A binder to this site on the Streptomyces DUF3168 domain-containing protein faced a mixed chemical problem: a small nonpolar patch, spread over a loop and neighbouring helices, lay among acidic, basic and polar side chains. Covering such a surface buries hydrocarbon, which is favourable, but also takes water from polar groups, which then need new partners.

Target sequence: MNVTDRLIAALEDAGLAVGDGQPRNKDGPLTGRYVVVRPRQVMRGEGSIGDPNGDRQPELQITSVGPSRRAADQVAEVADRVALGPMPAPDGCAWQQAAVYVTGTATTTEPTTDPTAPEAQTWFRVDVYRYYLTPA

Starting minibinder, 63 residues: SRRRREEIRRVRREMRRVKREFERLAAGPDAGSPASRRRRRELLQEYFDLEDRLHDLLAEAAQ

Folding the sequences together gives this model.
């Protein structure tokens, strides 16, 4: 399991509905309160001459979604506690140091495109977390 | 009002009950099972809905 897989599993264990890169999972499209996890660019490249120990600093983006601003913030609070909390290290790695919060967006909305509920709104925010991995 | 205060107390009791059940399942021997995970997801959604209701009731009481 990579770091994305570990975070998804930890978010699911906390009771969140989780999408991997898209607002859907094995049970179909996600609605209501949920999160979507997306990896960002790896901070260090594999095989670099300047990287003698292969340490990596992946960044993961969590989009937290709800039917209101407060709902999206409720979801984000749980996701933040999970993202900064303990979870198993990725396969072949150990944690080099504690995860950190990098940046995030304000909670905002966009109109739904659902023709059966044209007045409904989807609120969301994005938060980015950095992890520190060393080969083990 | 008296009706609003009674509803606030009811919502807080239900939030405590939901949280305790979530924690019991998370600490239980079957925490990794699909059934426990599904139930914990349901409990978290109930807790979120109760938080929303509590917030609205408290906002109304402050007017």
């Amino acid at each position: 399991m990579n770091v994305t897989d570990r975070l998804i599993a930890a978010l699911e264990d906390a009771g969140l509905a989780v999408g991997d890169g898209q607002p859907r999972n094995k049970d179909g499209p996600l609605t209501g309160r949920y999160v979507v996890v997306r990896p960002r660019q790896v901070m260090r490249g594999e095989g670099s001459i300047g990287d003698p120990n292969g340490d990596r600093q992946p960044e993961l983006q969590i989009t937290s979604v709800g039917p209101s601003r407060r709902a999206a913030d409720q979801v984000a609070e749980v996701a933040d506690r999970v993202a900064l909390g303990p979870m198993p290290a990725p396969d072949g790695c150990a944690w080099q140091q504690a995860a950190v919060y990098v940046t995030g967006t304000a909670t905002t909305t966009e109109p739904t495109t659902d023709p059966t509920a044209p007045e409904a709104q989807t609120w969301f925010r994005v938060d980015v977390y950095r992890y520190y991995l060393t080969p083990a | 009002s008296r009706r609003r205060r009674e509803e606030i107390r009811r919502v807080r009791r239900e939030m405590r009950r939901v949280k305790r059940e979530f924690e019991r399942l998370a600490a239980g021997p079957d925490a990794g099972s699909p059934a426990s995970r599904r139930r914990r997801r349901e409990l978290l959604q109930e807790y979120f809905d109760l938080e929303d209701r509590l917030h609205d009731l408290l906002a109304e009481a402050a007017q």

All structures and binding changes described here were computed, not measured.

The binder's first helix placed Phe22 against target Ala14, and its second helix supplied the rest of the interface. Arg37 and Arg40 engaged target Asp13, while Arg41, Leu44 and Phe48 covered the patch around target Gly15 and Leu16. Further along, Asp49, Glu51, Asp52, His55 and Asp56 made polar contacts with the target's Arg33, Arg70 and Gln74. This was the first working design.

Introducing R41A/F48L sharply decreased predicted affinity. Arg41 had rested on target Gly15, and Phe48 had reached target Leu16, Arg33, Gln74, Val75 and Val78. Both edits shrank a contacting side chain, but the mutant could not be placed reliably, and neither edit could be blamed alone.

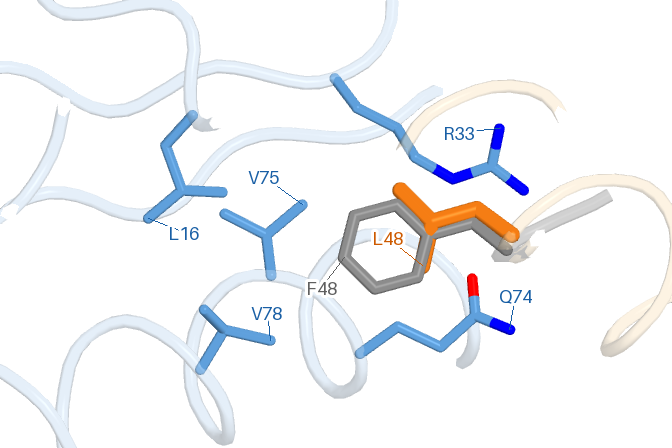
F48L is overlaid on the earlier pose near target Leu16, Arg33 and Gln74, with the old side chain gray, the new one orange and target residues blue. Dashes in these pictures mark polar contacts in a single prediction; the discussion ignores those that don't recur across predictions.

With R37M/R40P/D52N, binding would probably have been severely compromised. The binder's two arginines had held target Asp13, and Asp52 had formed salt bridges with target Arg33 and Arg70. No dependable complex emerged, perhaps because three charges vanished while proline, which lacks a backbone amide hydrogen, entered a helix.

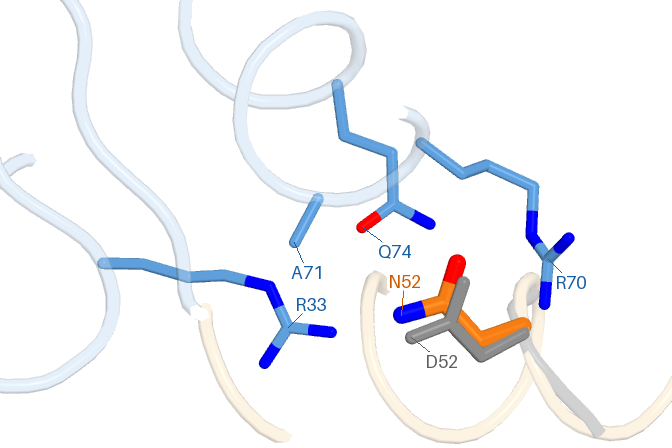
D52N is overlaid on the earlier pose beside target Arg33 and Arg70.

The E51A/D52M mutant was expected to bind far less tightly than the working design. Alanine could not replace Glu51's hydrogen bond to target Gln74, nor methionine Asp52's salt bridges. The binding geometry became uncertain, and the two effects could not be separated.

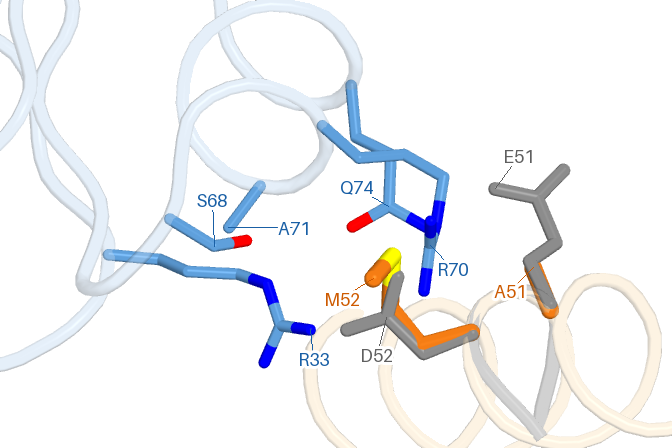
E51A/D52M is set on the earlier pose near target Arg33, Arg70 and Gln74.

The R37K/F48L mutant showed stronger predicted binding and became the working design. Lys37 only grazed target Asp13, where arginine had made a salt bridge. Leu48 still lay against target Arg33 and Gln74, kept the backbone hydrogen bond to Gln74 and added one to Arg33, but gave up the ring's other contacts. These changes did not readily explain the gain. They did show that leucine, also present in the first mutant, was acceptable in different company.

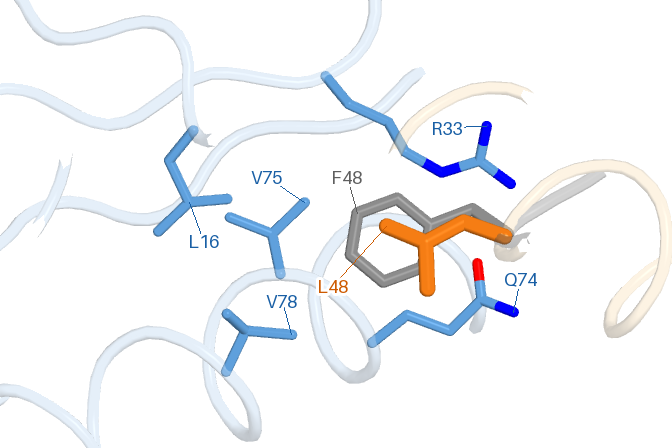
F48L appears among target Leu16, Arg33, Gln74, Val75 and Val78.

The model said F22I/K37R greatly weakened the interface, leaving no reliable placement. The edits removed the binder's ring from target Ala14 and restored arginine near target Asp13. Isoleucine may have had too little reach, or the reversal may have undone part of the previous gain.

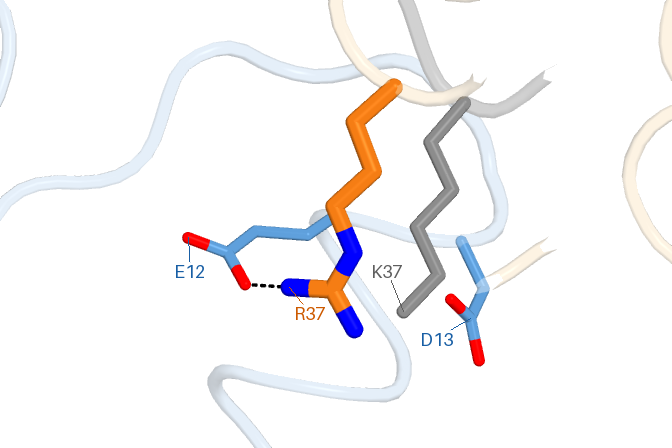
K37R is shown beside target Glu12 and Asp13.

Introducing D52L was predicted to lower binding steeply. In this working design Asp52 paired with target Arg70, which leucine could not do, and no convincing alternative arrangement appeared. In this background, apparently, nothing made up for the loss.

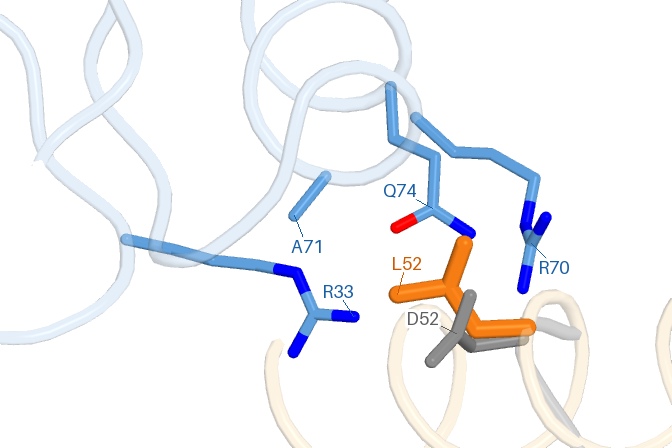
D52L is overlaid on the earlier pose near target Arg33, Arg70 and Gln74.

Putting D49N/D52A into the binder greatly decreased its computed affinity. Asp49 had paired with target Arg33, and Asp52 with target Arg70. Removing both charges at once may explain why the mutant found no well-defined position.

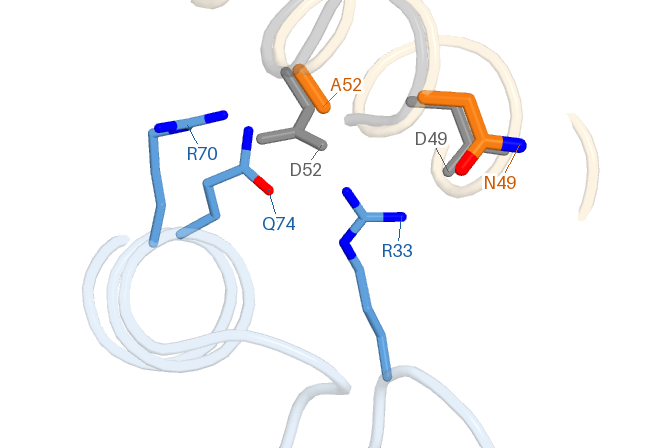
D49N/D52A is set on the earlier pose beside target Arg33 and Arg70.

With R4V/R40K/Q45N, binding was predicted to improve, and all three edits were carried forward. Lys40 preserved arginine's hydrogen bond to the backbone of target Asp13 and added a salt bridge to its side chain. Asn45, shorter than glutamine, drew back to a faint contact with target Arg33, while position 4 had no lasting target contact before or after. Binder Arg41 also gained packing against target Leu16. The added interactions plausibly helped, though no edit was isolated.

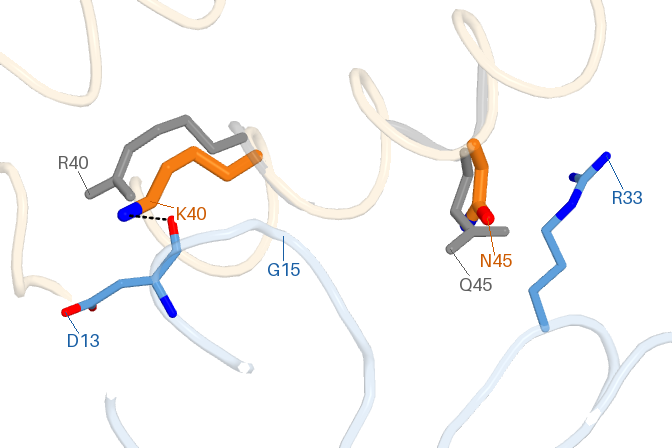
R40K/Q45N appears with target Asp13, Gly15 and Arg33.

The R41V/N45W/E51S mutant was modelled as binding far less tightly, with no trustworthy geometry. Arg41 had stretched along target Gly15, Leu16 and Ala17, and Glu51 had hydrogen-bonded to target Gln74. Shortening both, while placing bulky tryptophan near target Arg33, perhaps outweighed any relief of repulsion between Glu51 and target Glu77.

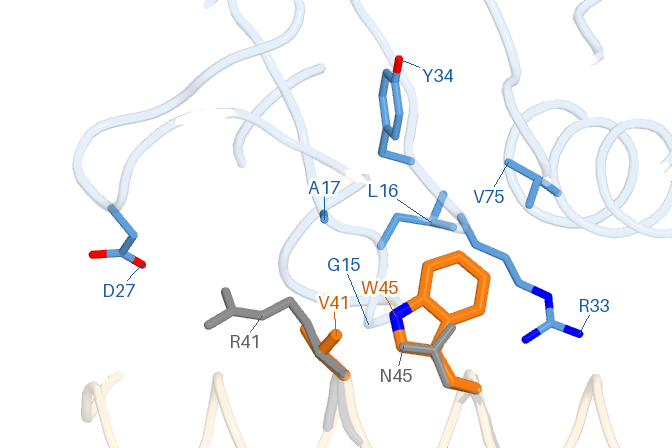
R41V/N45W is overlaid on the earlier pose near target Gly15, Leu16, Ala17 and Arg33.

The L44I/L48D/D56Y mutant showed much weaker predicted binding and could not be positioned reliably. Leu44 had covered target Gly15, Leu16 and Val78, Leu48 had met target Arg33 and Gln74, and Asp56 had paired with target Arg70. Burying a carboxylate at position 48 was one plausible cost among several.

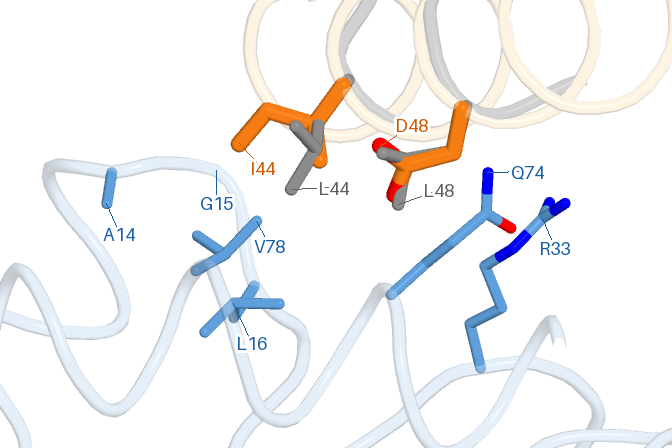
L44I/L48D is set on the earlier pose among target Leu16, Arg33, Gln74 and Val78.

According to the model, F22R/L48I weakened the interface drastically. A charge replaced the ring beside target Ala14, and a beta-branched side chain, less suited to helices, replaced the leucine against target Arg33 and Gln74. Either could have disturbed packing, but the new contacts were unresolved.

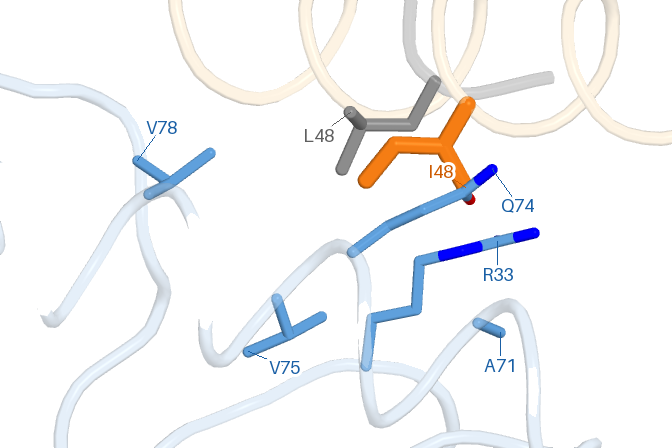
L48I is shown among target Arg33, Gln74, Val75 and Val78.

Introducing D52L, now alongside R4V/R40K/Q45N, raised predicted binding, and the edit was kept. Position 52 traded its salt bridge with target Arg70 for packing against Arg70 and Gln74, and binder Asp56 also lost its bridge to Arg70. Arginine and glutamine have hydrocarbon stems that leucine can cover, which may have repaid those losses. The contacts did not explain why the same edit had fared so poorly before, a warning against judging an edit in only one background.

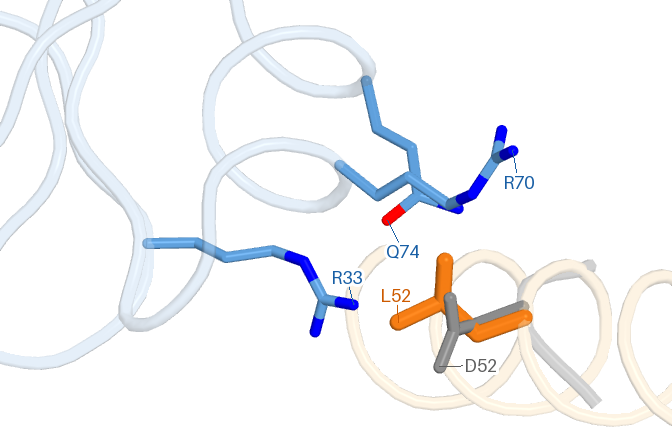
D52L appears beside target Arg33, Arg70 and Gln74.

Adding K40T/L44H/D49W decreased modelled affinity severely and left the complex ill defined. The edits removed the charges that had paired with target Asp13 and Arg33, and put a polar ring where leucine had covered target Leu16 and Val78. Any of the three could have contributed.

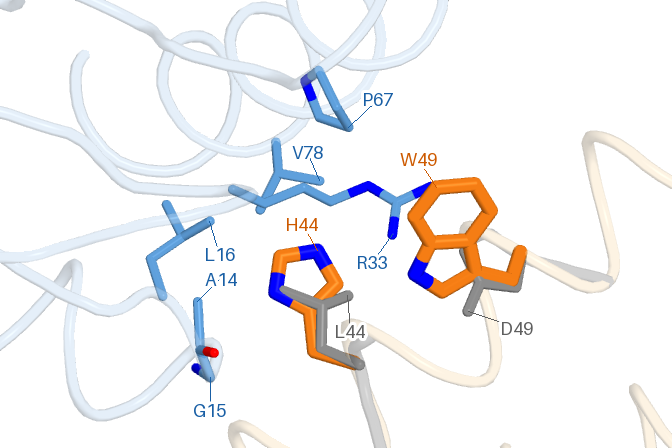
L44H/D49W is overlaid on the earlier pose near target Leu16, Arg33 and Val78.

With R10E/S36G/R41Q, binding was expected to improve, and this mutant became the working design. Gln41 kept arginine's contact with target Ala17 but not Leu16, and binder Lys40 lost its hydrogen bond to the backbone of target Asp13. Positions 10 and 36 had no persistent target contact in either form. The binder became less positively charged, but the contacts themselves did not account for the gain.

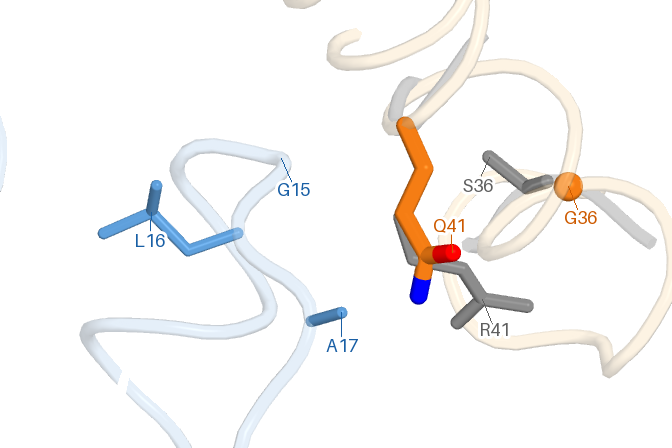
S36G/R41Q is shown with target Gly15, Leu16 and Ala17.

The F22V/L44P mutant was predicted to bind far less tightly and had no credible placement. Phe22 had covered target Ala14 and Gly15, and Leu44 target Gly15, Leu16 and Val78. The edits probably stripped packing from this patch, and proline may also have distorted the second helix.

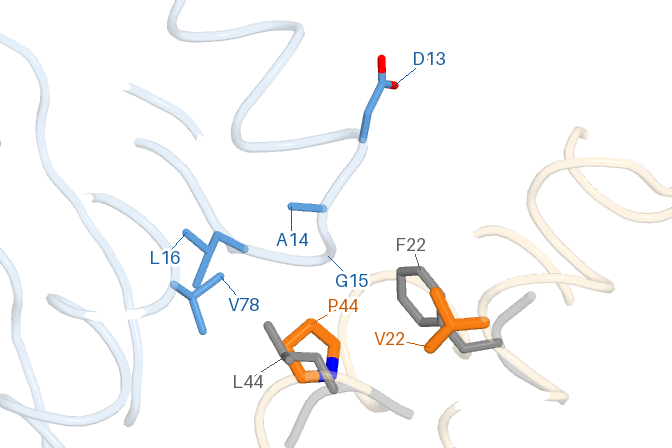
F22V/L44P is set on the earlier pose near target Ala14, Gly15, Leu16 and Val78.

The N45D mutant showed far weaker computed binding. Asn45 had only brushed target Arg33, and a similarly sized acid might have seemed a natural partner for that arginine. Yet no reliable complex emerged, and so slight a contact did not explain so large a loss.

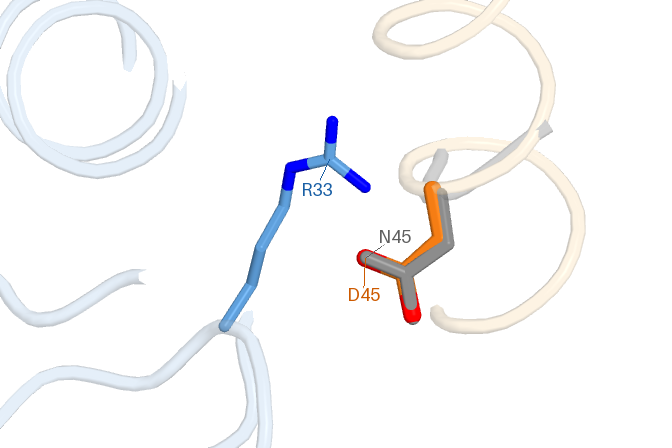
N45D is overlaid on the earlier pose beside target Arg33.

The model said E51K greatly weakened the interface. Glu51 had hydrogen-bonded to target Gln74, while lysine's contacts could not be established. Losing that carboxylate may have been the cost, consistent with the earlier mutants carrying alanine or serine here, although those included other edits.

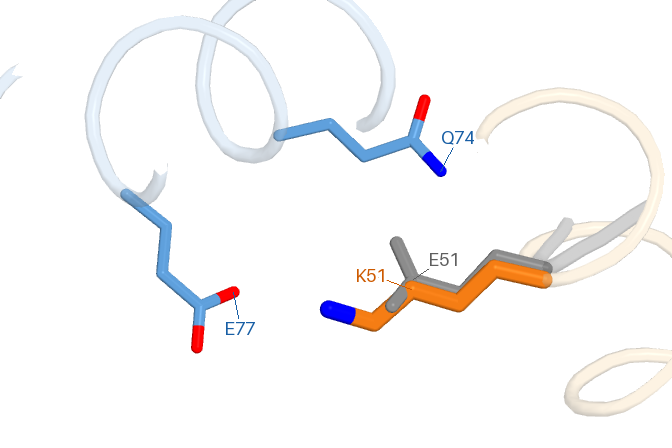
E51K is set on the earlier pose near target Gln74 and Glu77.

The best design overall carried R4V/R10E/S36G/R37K/R40K/R41Q/Q45N/F48L/D52L. Its predicted binding was far better than the starting design's, and its interface was modelled with confidence.

Final sequence: SRRVREEIREVRREMRRVKREFERLAAGPDAGSPAGKRRKQELLNEYLDLELRLHDLLAEAAQ

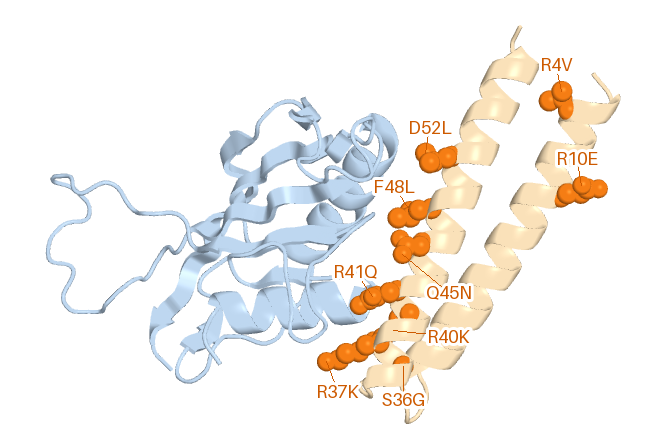
The final complex is shown with the target pale blue, the binder pale orange and side chains differing from the start as orange spheres.

The predictions favoured a binder with nonpolar packing flanked by polar partners. Phe22 covered target Ala14 and Gly15, Leu44 covered target Gly15, Leu16 and Val78, and Leu48 and Leu52 lay along target Arg33, Arg70 and Gln74, although leucine at 52 helped only in the later background. At one end, Lys37 and Lys40 finished in salt bridges with target Glu12 and Asp13, and neutral Gln41 rested on target Ala17. Toward the other, Asp49 paired with target Arg33, while Glu51 and His55 hydrogen-bonded to target Gln74 and Arg70, respectively.

The clearest things to avoid, each tested alone, were aspartate at binder position 45 and lysine at 51. Less directly, the combined edits argued against proline in the second helix, polar or beta-branched replacements at 44 and 48, and giving up the ring at 22 or the acid at 49.